# Fitting a nanobody to a KTSC domain

How does a binder cover a greasy patch while also satisfying the polar and charged groups around it? That is the problem posed by this site on a KTSC domain-containing protein from Bacillota. Our binder is a 120-residue nanobody. Every structure here is computed, and every verdict on binding is inferred from those models, with nothing measured.

Target sequence: MNIVHLEPEEFVNQAFKTSSKITSRIYIVDGKAAVMVYLCQDKNNLYYMDRAQTTKEKQYEIDHMDFYELHAQLYRKIALDQKMREHIN

Starting nanobody: QVQLVETGGGLVQAGGSLRLSCAASGNIDRIEIMGWFRQAPGKQRELVAAIFSSGLTYYADSVKGRFTISRDNTKGSVYLQMNSLKPEDTAVYYCAALGEVNGSLDYQYWGRGTQVTVSS

Folding the sequences together gives this model.
């Protein structure tokens, strides 16, 4: 199953298109920054959009991370969670 | 069954304002997203605005700065304040939600729509 990052508009349209249940998770990135992730899926893809947790300090930390490093960590964390869910189920 | 019910549509002059409201006819235990779509005659339905359970909002570029989505957390109602209306905003506006309802397999809910007509 492919993991796909979507911007907010794309994510909302995708979620309504697929009628899939939306879940949310919080990941600690770089050992210190909490990032909220919304997820929905279809047959082939797991879609996510990221949103920083709401505090000013946490938003500042995420704003100063490299975009590719942030999403590399998010991809690994999302993929691990998905593998664990499929294994248990 | 849960149904969404829109109110507040009507006829308004260009430059005017309208406030749309959307209420659920039953209990939605957890609403993840609520939003407004619109469809003009001969066009595809498009997303106008959305609000997430976290409070995150989204607006289509065509309405940014003119429309505001909000919700009443105690009632689960959602509102669309539409200011500086233009004739191109003329459409049927649909409320939509993604959320869980106890005892239901459905996750997606739509209203029947309310007509908004902006005259020049």

Numbering runs sequentially along each chain and follows no antibody scheme. On the target, helical residues P8 to F16 lie beside a loop, S19 to I22, and strands carrying Y38, M49 and R51. The nanobody meets them with its three CDR loops and part of its framework. Each design makes replacements in the incumbent, the best nanobody so far.

## CDR2 and CDR3 across the site

Does the combination of F52->R, A96->G and Y107->D hurt the nanobody's binding?

Result: Yes, it is predicted to hurt badly. In CDR2, F52 lies against target F11, V12, Y38 and M49. In CDR3, A96 touches target F16, while Y107 rests on target S20 and K21 and hydrogen-bonds to the I22 backbone. The variant has no reliable pose. A charge in the greasy pocket is a plausible culprit, but the replacements cannot be separated.

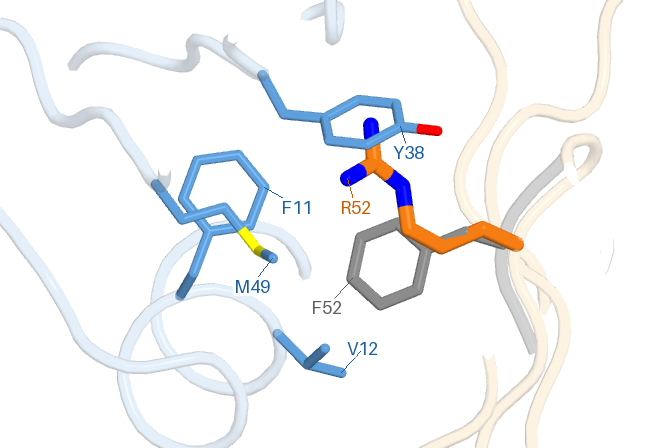
F52->R, overlaid on the earlier pose, near target F11, V12, Y38 and M49, with the old side chain gray, the new one orange and target residues blue. Each close-up shows one of several predicted models, with close polar atoms joined by dashes; the text goes by what most predictions agree on, which may be fewer bonds.

Can you say whether E100->Y, in CDR3, raises binding?

Result: It doesn't; it lowers predicted binding. E100 forms a salt bridge with target K21, which neutral tyrosine cannot do. That may explain the loss, though the variant's pose is uncertain.

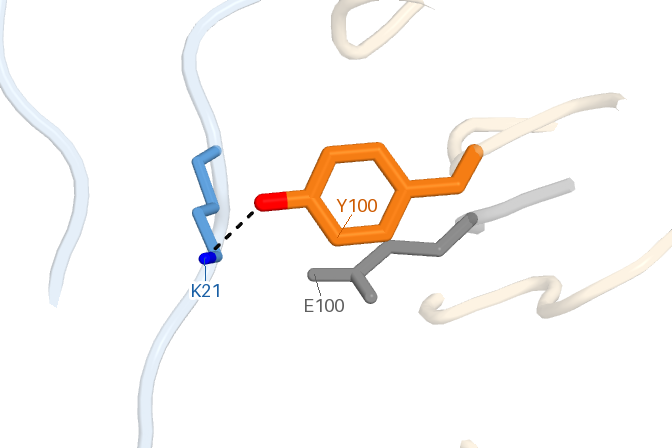
E100->Y beside target K21.

## CDR2 along the strands and helix

If the L56->Y variant were built, would it beat the incumbent?

Result: Most likely, yes, the model says. L56 touches only target R51, whereas Y56 also reaches P8 and M49, probably benefiting from its broad ring. Binder S53 and the S54 backbone gain hydrogen bonds to target Y38, although binder Y107 loses its bond to target I22. This design becomes the incumbent.

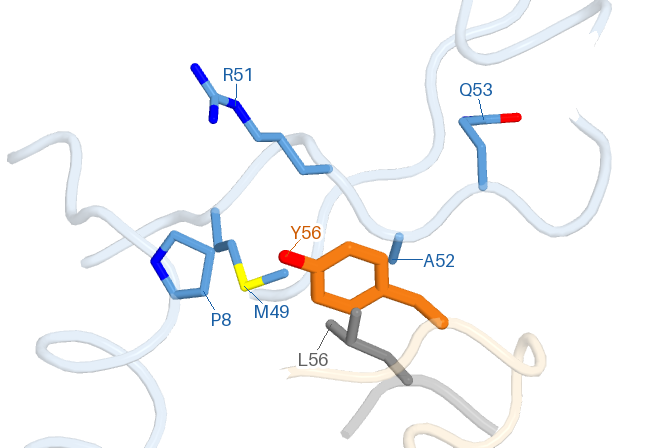
L56->Y among target P8, M49 and R51.

Is there any binding benefit from S53->A with Y58->R?

Result: None. The pair is a large predicted liability. S53 hydrogen-bonds to target Y38, which alanine's side chain cannot do. Y58 covers target P8 and E9 and hydrogen-bonds to E9. Arginine might seem a natural partner for that glutamate, but no trustworthy pose emerges.

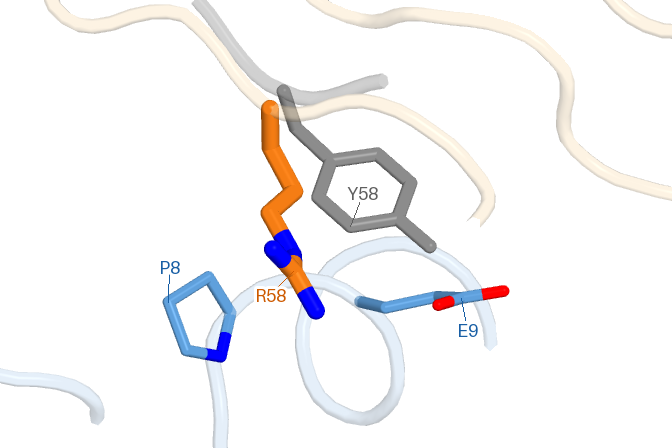
Y58->R near target P8 and E9.

Say we engineer in Y58->R, V101->Q and S104->Q. Gain, loss, or no real change?

Result: A large predicted loss, again without a dependable pose. V101 and S104, in CDR3, have no steady target contact. Suspicion therefore falls on removing the Y58 ring from target P8 and E9, though that replacement is never tested alone.

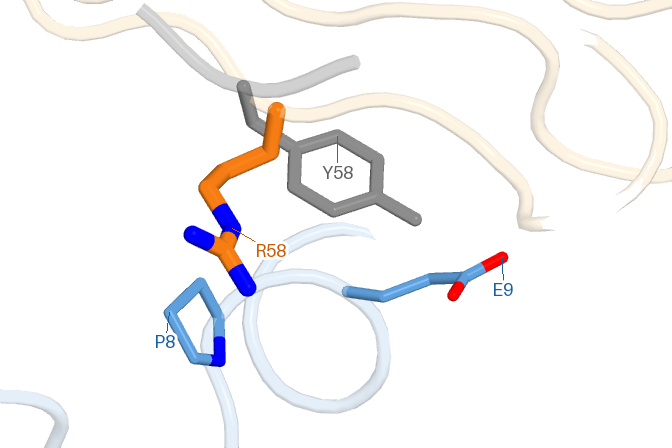
Y58->R shown with target P8 and E9.

## Around the target's loop

Do L98->Y, S104->A and Y107->I together hurt binding?

Result: Yes, severely, in the prediction. CDR3's L98 nestles among target A15, F16 and I22, Y107 leans on target K21, and S104 has no lasting contact. Tyrosine may crowd the leucine's space, but the model cannot place this variant with confidence.

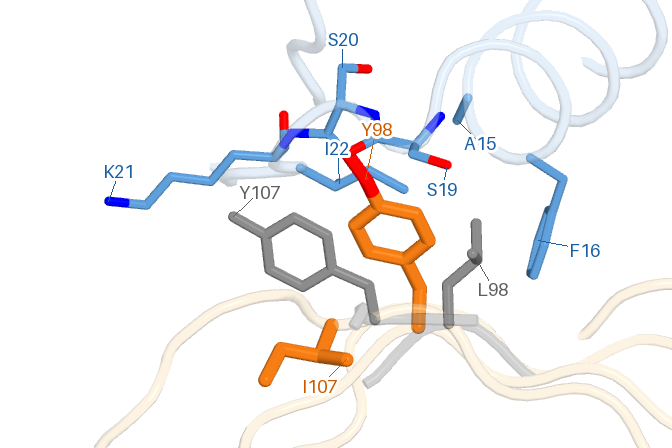
L98->Y and Y107->I near target A15, F16, K21 and I22.

Would you say that S54->D, D106->F and Q108->N together raise binding?

Result: They do, as modelled. S54 bonds to target Y38 through its backbone, while D54 both hydrogen-bonds to that residue and rests against it. D106 has no steady partner, but F106 covers target S20 and K21. N108 keeps the glutamine's contacts with target F16 and adds a hydrogen bond to S19.

The added coverage seems to outweigh lost hydrogen bonds from binder S53 to target Y38 and binder Y58 to target E9. All three replacements enter the incumbent and share the credit.

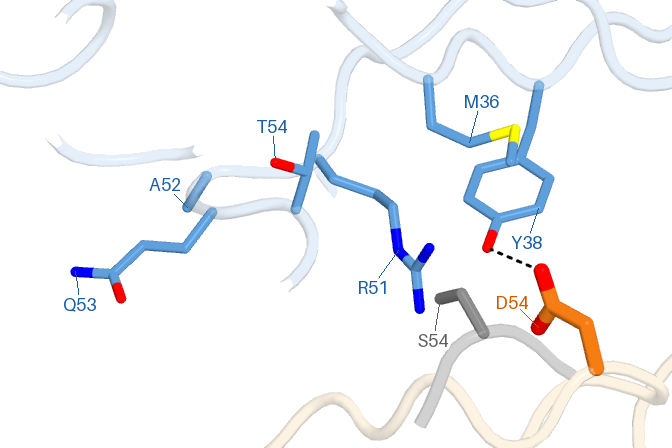
S54->D near target M36, Y38 and R51.

Would an F106->Y variant outdo the incumbent?

Result: Probably not; they are predicted to be even. Both rings lie on target S20 and K21, and the hydroxyl finds no new partner. F106 stays.

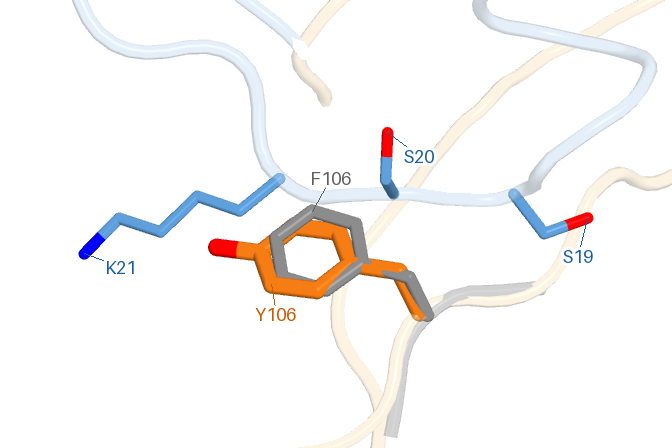
F106->Y against target S19, S20 and K21.

Does any binding benefit come from E32->D with Y107->R?

Result: Yes, a predicted benefit. In CDR1, E32 simply touches target I22, while the shorter D32 also hydrogen-bonds to its backbone. Position 107 only grazes target S19, before and after. Binder R30 now reaches target K21, and binder F106 and N108 add contacts with target S19. The grip on the loop appears tighter, though neither replacement is isolated. Both are carried forward.

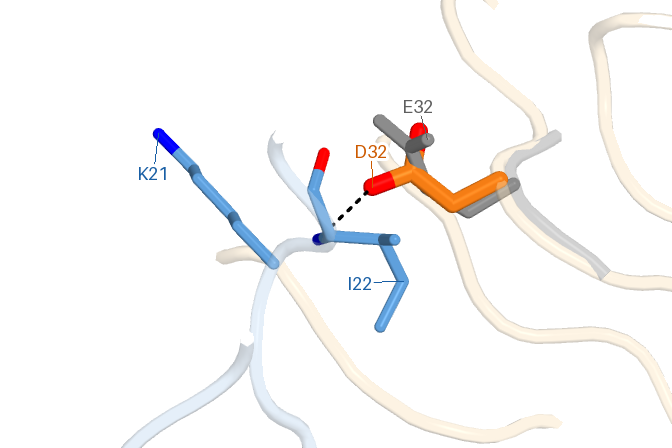
E32->D beside target K21 and I22.

## The hydrophobic centre and its neighbours

Suppose we introduce F52->N. Does binding gain, lose or stay level?

Result: It suffers a large predicted loss. N52 hydrogen-bonds to target Y38 but gives up all the ring's packing on F11, V12, Y38 and M49. Binder D54 also loses a salt bridge that it makes with target R51 in the incumbent. A hydrogen bond seems poor payment for an emptied pocket.

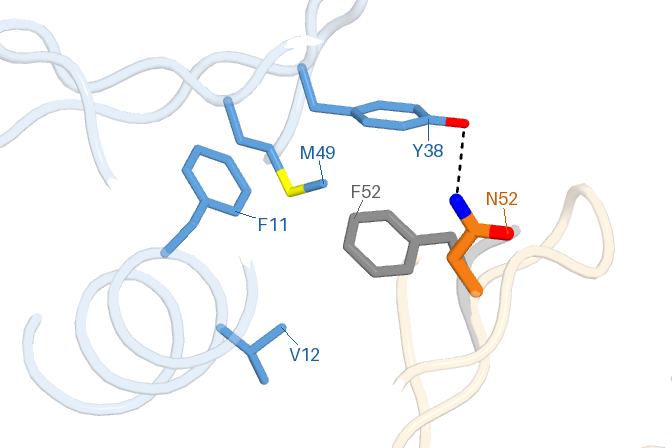
F52->N among target F11, V12, Y38 and M49.

Does F52->K hurt binding?

Result: Yes, it lowers predicted binding, though less than asparagine. K52 touches target I22 and Y38 but leaves F11, V12 and M49. Its carbon chain may recover some packing, yet it makes a poor substitute for the ring.

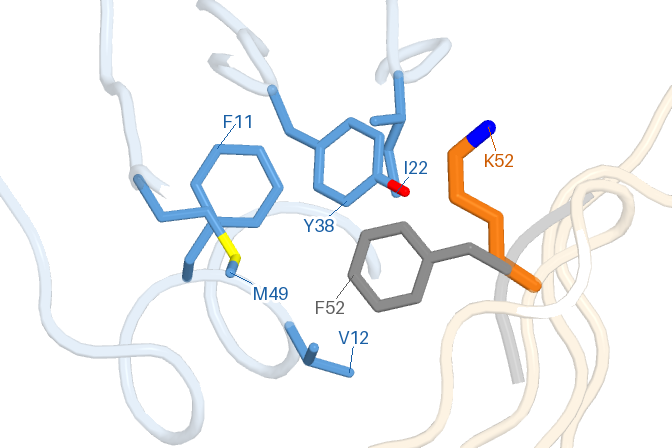
F52->K near target F11, V12, I22, Y38 and M49.

Can you tell whether D54->W, Y56->Q and L98->W together raise binding?

Result: They don't; predicted binding falls sharply, and no convincing pose remains. D54 and Y56 both engage target Y38 and R51, while L98 fits among target A15, F16, S19 and I22. The design removes a salt bridge and a ring and adds two bulky side chains, so blame cannot be assigned.

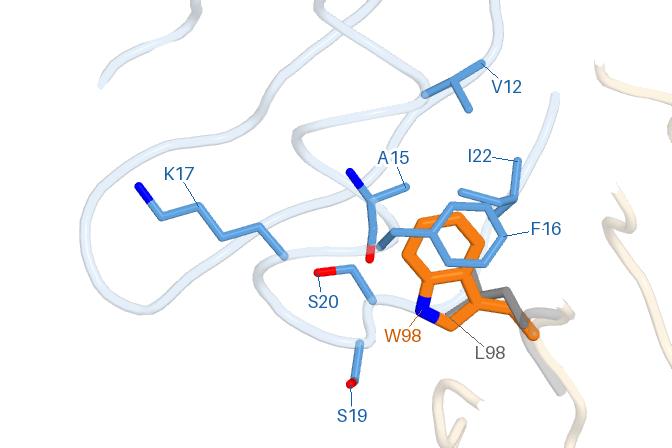
L98->W, overlaid on the earlier pose, near target A15, F16, S19 and I22.

Built with L98->F alone, would the nanobody beat the incumbent?

Result: Probably not; it is expected to fall far short. F98 keeps target F16, S19 and I22 but trades A15 for S20. Binder F106 loses its contact with target S19, as does the N108 backbone. The ring seems to disturb the fit around the loop.

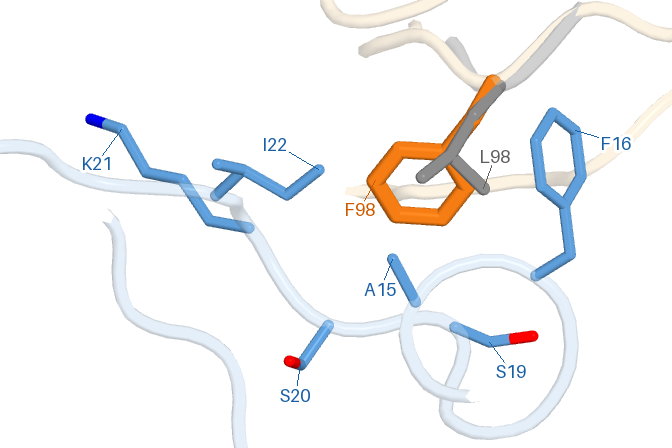
L98->F among target A15, F16, S19, S20 and I22.

Is there a binding benefit from L98->I?

Result: None. It is a predicted liability, though milder than phenylalanine. I98 retains target A15 and F16 but misses S19 and I22, and the same two neighbouring contacts with S19 disappear. Isoleucine matches leucine in size, so shape probably matters here.

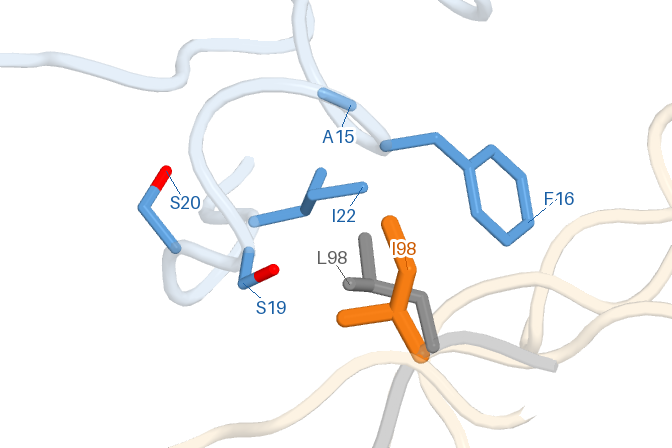
L98->I near target A15, F16, S19 and I22.

## The rim and the CDR2 face

Say we make D32->K, Y56->K and F106->Y. Gain, loss, or no real change?

Result: A large predicted loss, with a shifted pose. K32 abandons target I22 and scarcely reaches Y38. K56 replaces the ring's packing with a positive charge near target R51. Y106 moves from target S19, S20 and K21 to I22, T23, S24 and Y38. Since F106->Y was harmless earlier, the lysines are the likelier cause.

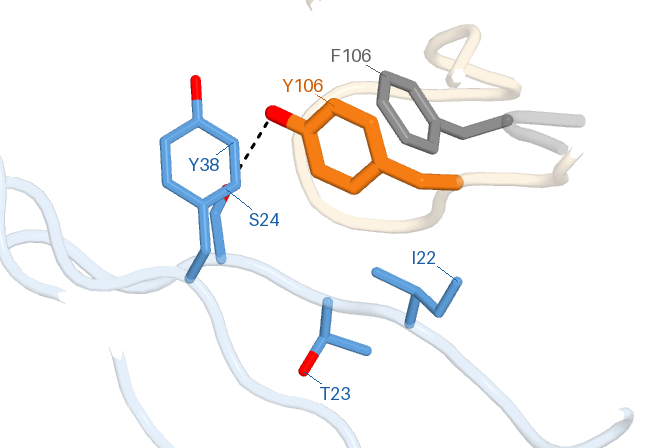
F106->Y near target I22, T23, S24 and Y38, with the old binder overlaid on the new pose.

Does N108->D hurt binding?

Result: No, predicted binding is essentially unchanged. D108 still touches target F16 and hydrogen-bonds to S19. It loses the bond to the F16 backbone, and its own backbone bond to S19, at no evident cost. The contacts do not explain that tolerance. N108 stays.

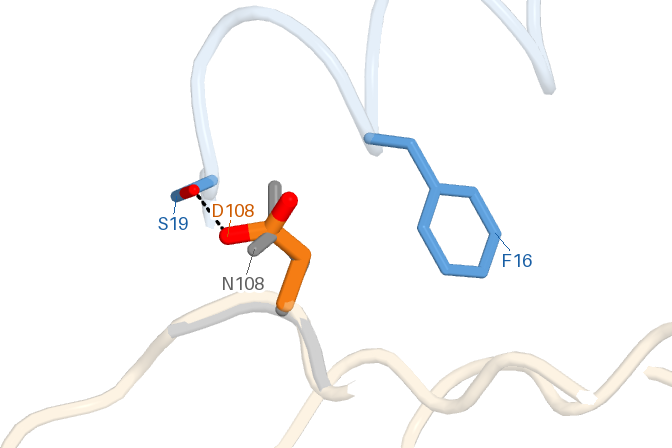
N108->D beside target F16 and S19.

Would you say that D54->F raises binding?

Result: It doesn't; the model has binding fall. F54 rests on target S24 and Y38 but forfeits the hydrogen bond to Y38 and the salt bridge to R51. Polar pairing appears more valuable here than added bulk.

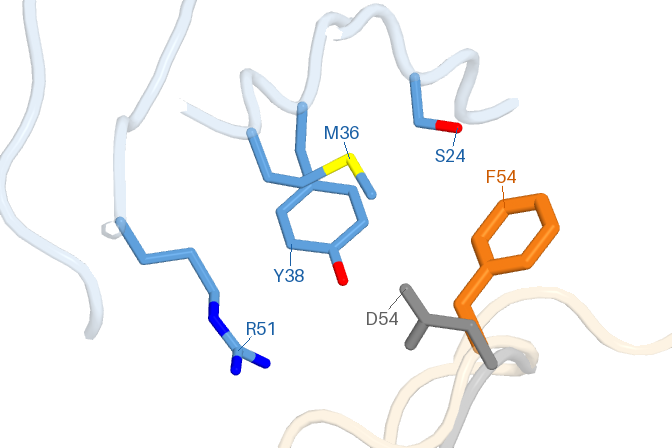
D54->F near target S24, Y38 and R51.

Would a variant with F52->Y, D54->E and Y58->F beat the incumbent?

Result: Probably not; it is predicted to fall far short. The pose shifts, and Y52 leaves target F11, Y38 and M49 for P8 and R51, keeping only V12. E54 holds target R51 but loses Y38, while F58 stays on target P8 and E9. Binder D32 loses its bond to target I22. The pocket may not accept a hydroxyl, but no replacement is isolated.

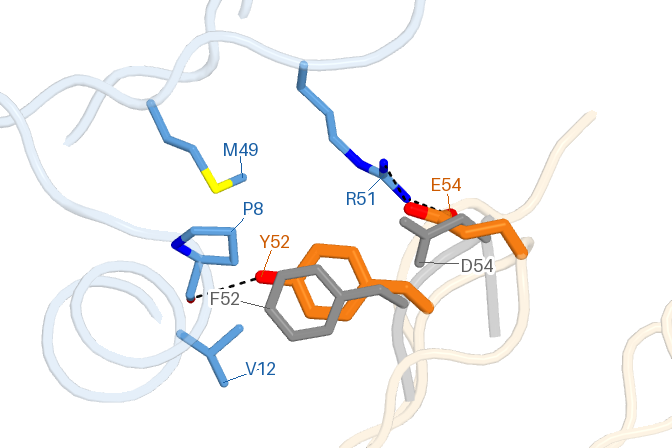
F52->Y and D54->E near target P8, V12, M49 and R51, with the old binder overlaid on the new pose.

Is any binding benefit offered by F52->Q with L98->F?

Result: None. Together they are a large predicted liability, leaving no credible pose. Glutamine removes the ring from the target pocket around F11 and V12, and L98->F, beside target F16, already costs heavily alone.

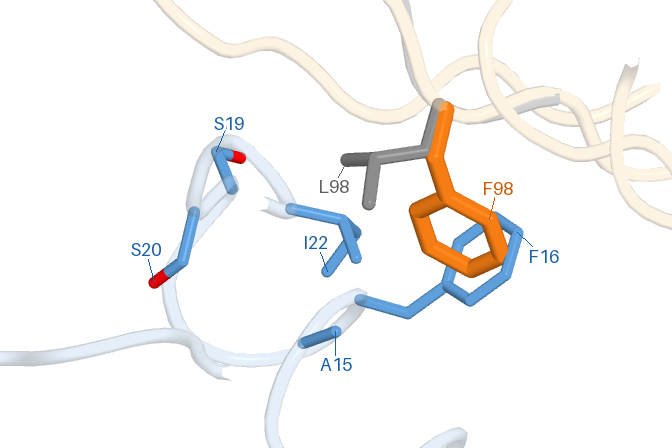
L98->F, overlaid on the earlier pose, near target A15, F16, S19 and I22.

## The whole interface

The best design carries E32->D, S54->D, L56->Y, D106->F, Y107->R and Q108->N. Its interface is modelled confidently, and its predicted binding is far better than the start's.

Final nanobody: QVQLVETGGGLVQAGGSLRLSCAASGNIDRIDIMGWFRQAPGKQRELVAAIFSDGYTYYADSVKGRFTISRDNTKGSVYLQMNSLKPEDTAVYYCAALGEVNGSLFRNYWGRGTQVTVSS

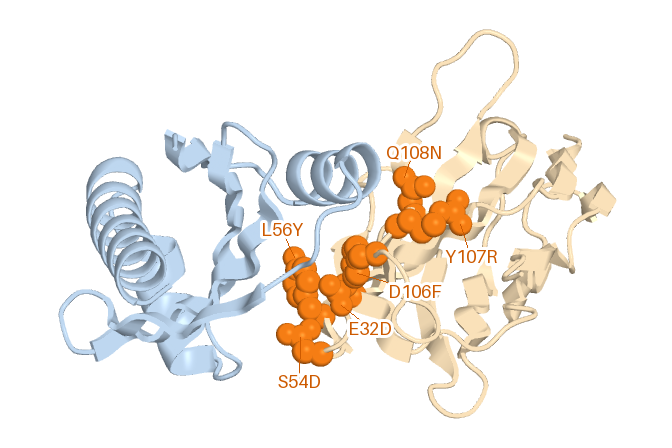
The final complex, with the target pale blue, the binder pale orange and side chains that differ from the start as orange spheres.

The predictions favor a closely fitted hydrophobic centre: phenylalanine at binder position 52, against target F11, V12, Y38 and M49, and leucine at 98, between the target's helix and loop. Binder I33, F37, A96 and W110 surround target F16, though none is tested alone.

At the rim, they favor tyrosine at binder position 56 and aspartate at 54, facing target Y38 and R51. Either phenylalanine or tyrosine serves at 106, and asparagine or aspartate at 108. Support is less direct for binder D32 at the target I22 backbone and binder Y58 over target P8 and E9. Binder E100 seems worth keeping, although its salt bridge is absent from the final model.

Avoid polar or charged side chains at binder position 52 and rings or early branching at 98. Be wary, too, of positive charges at 32, 56 and 58, which appear only in combinations predicted to bind much worse.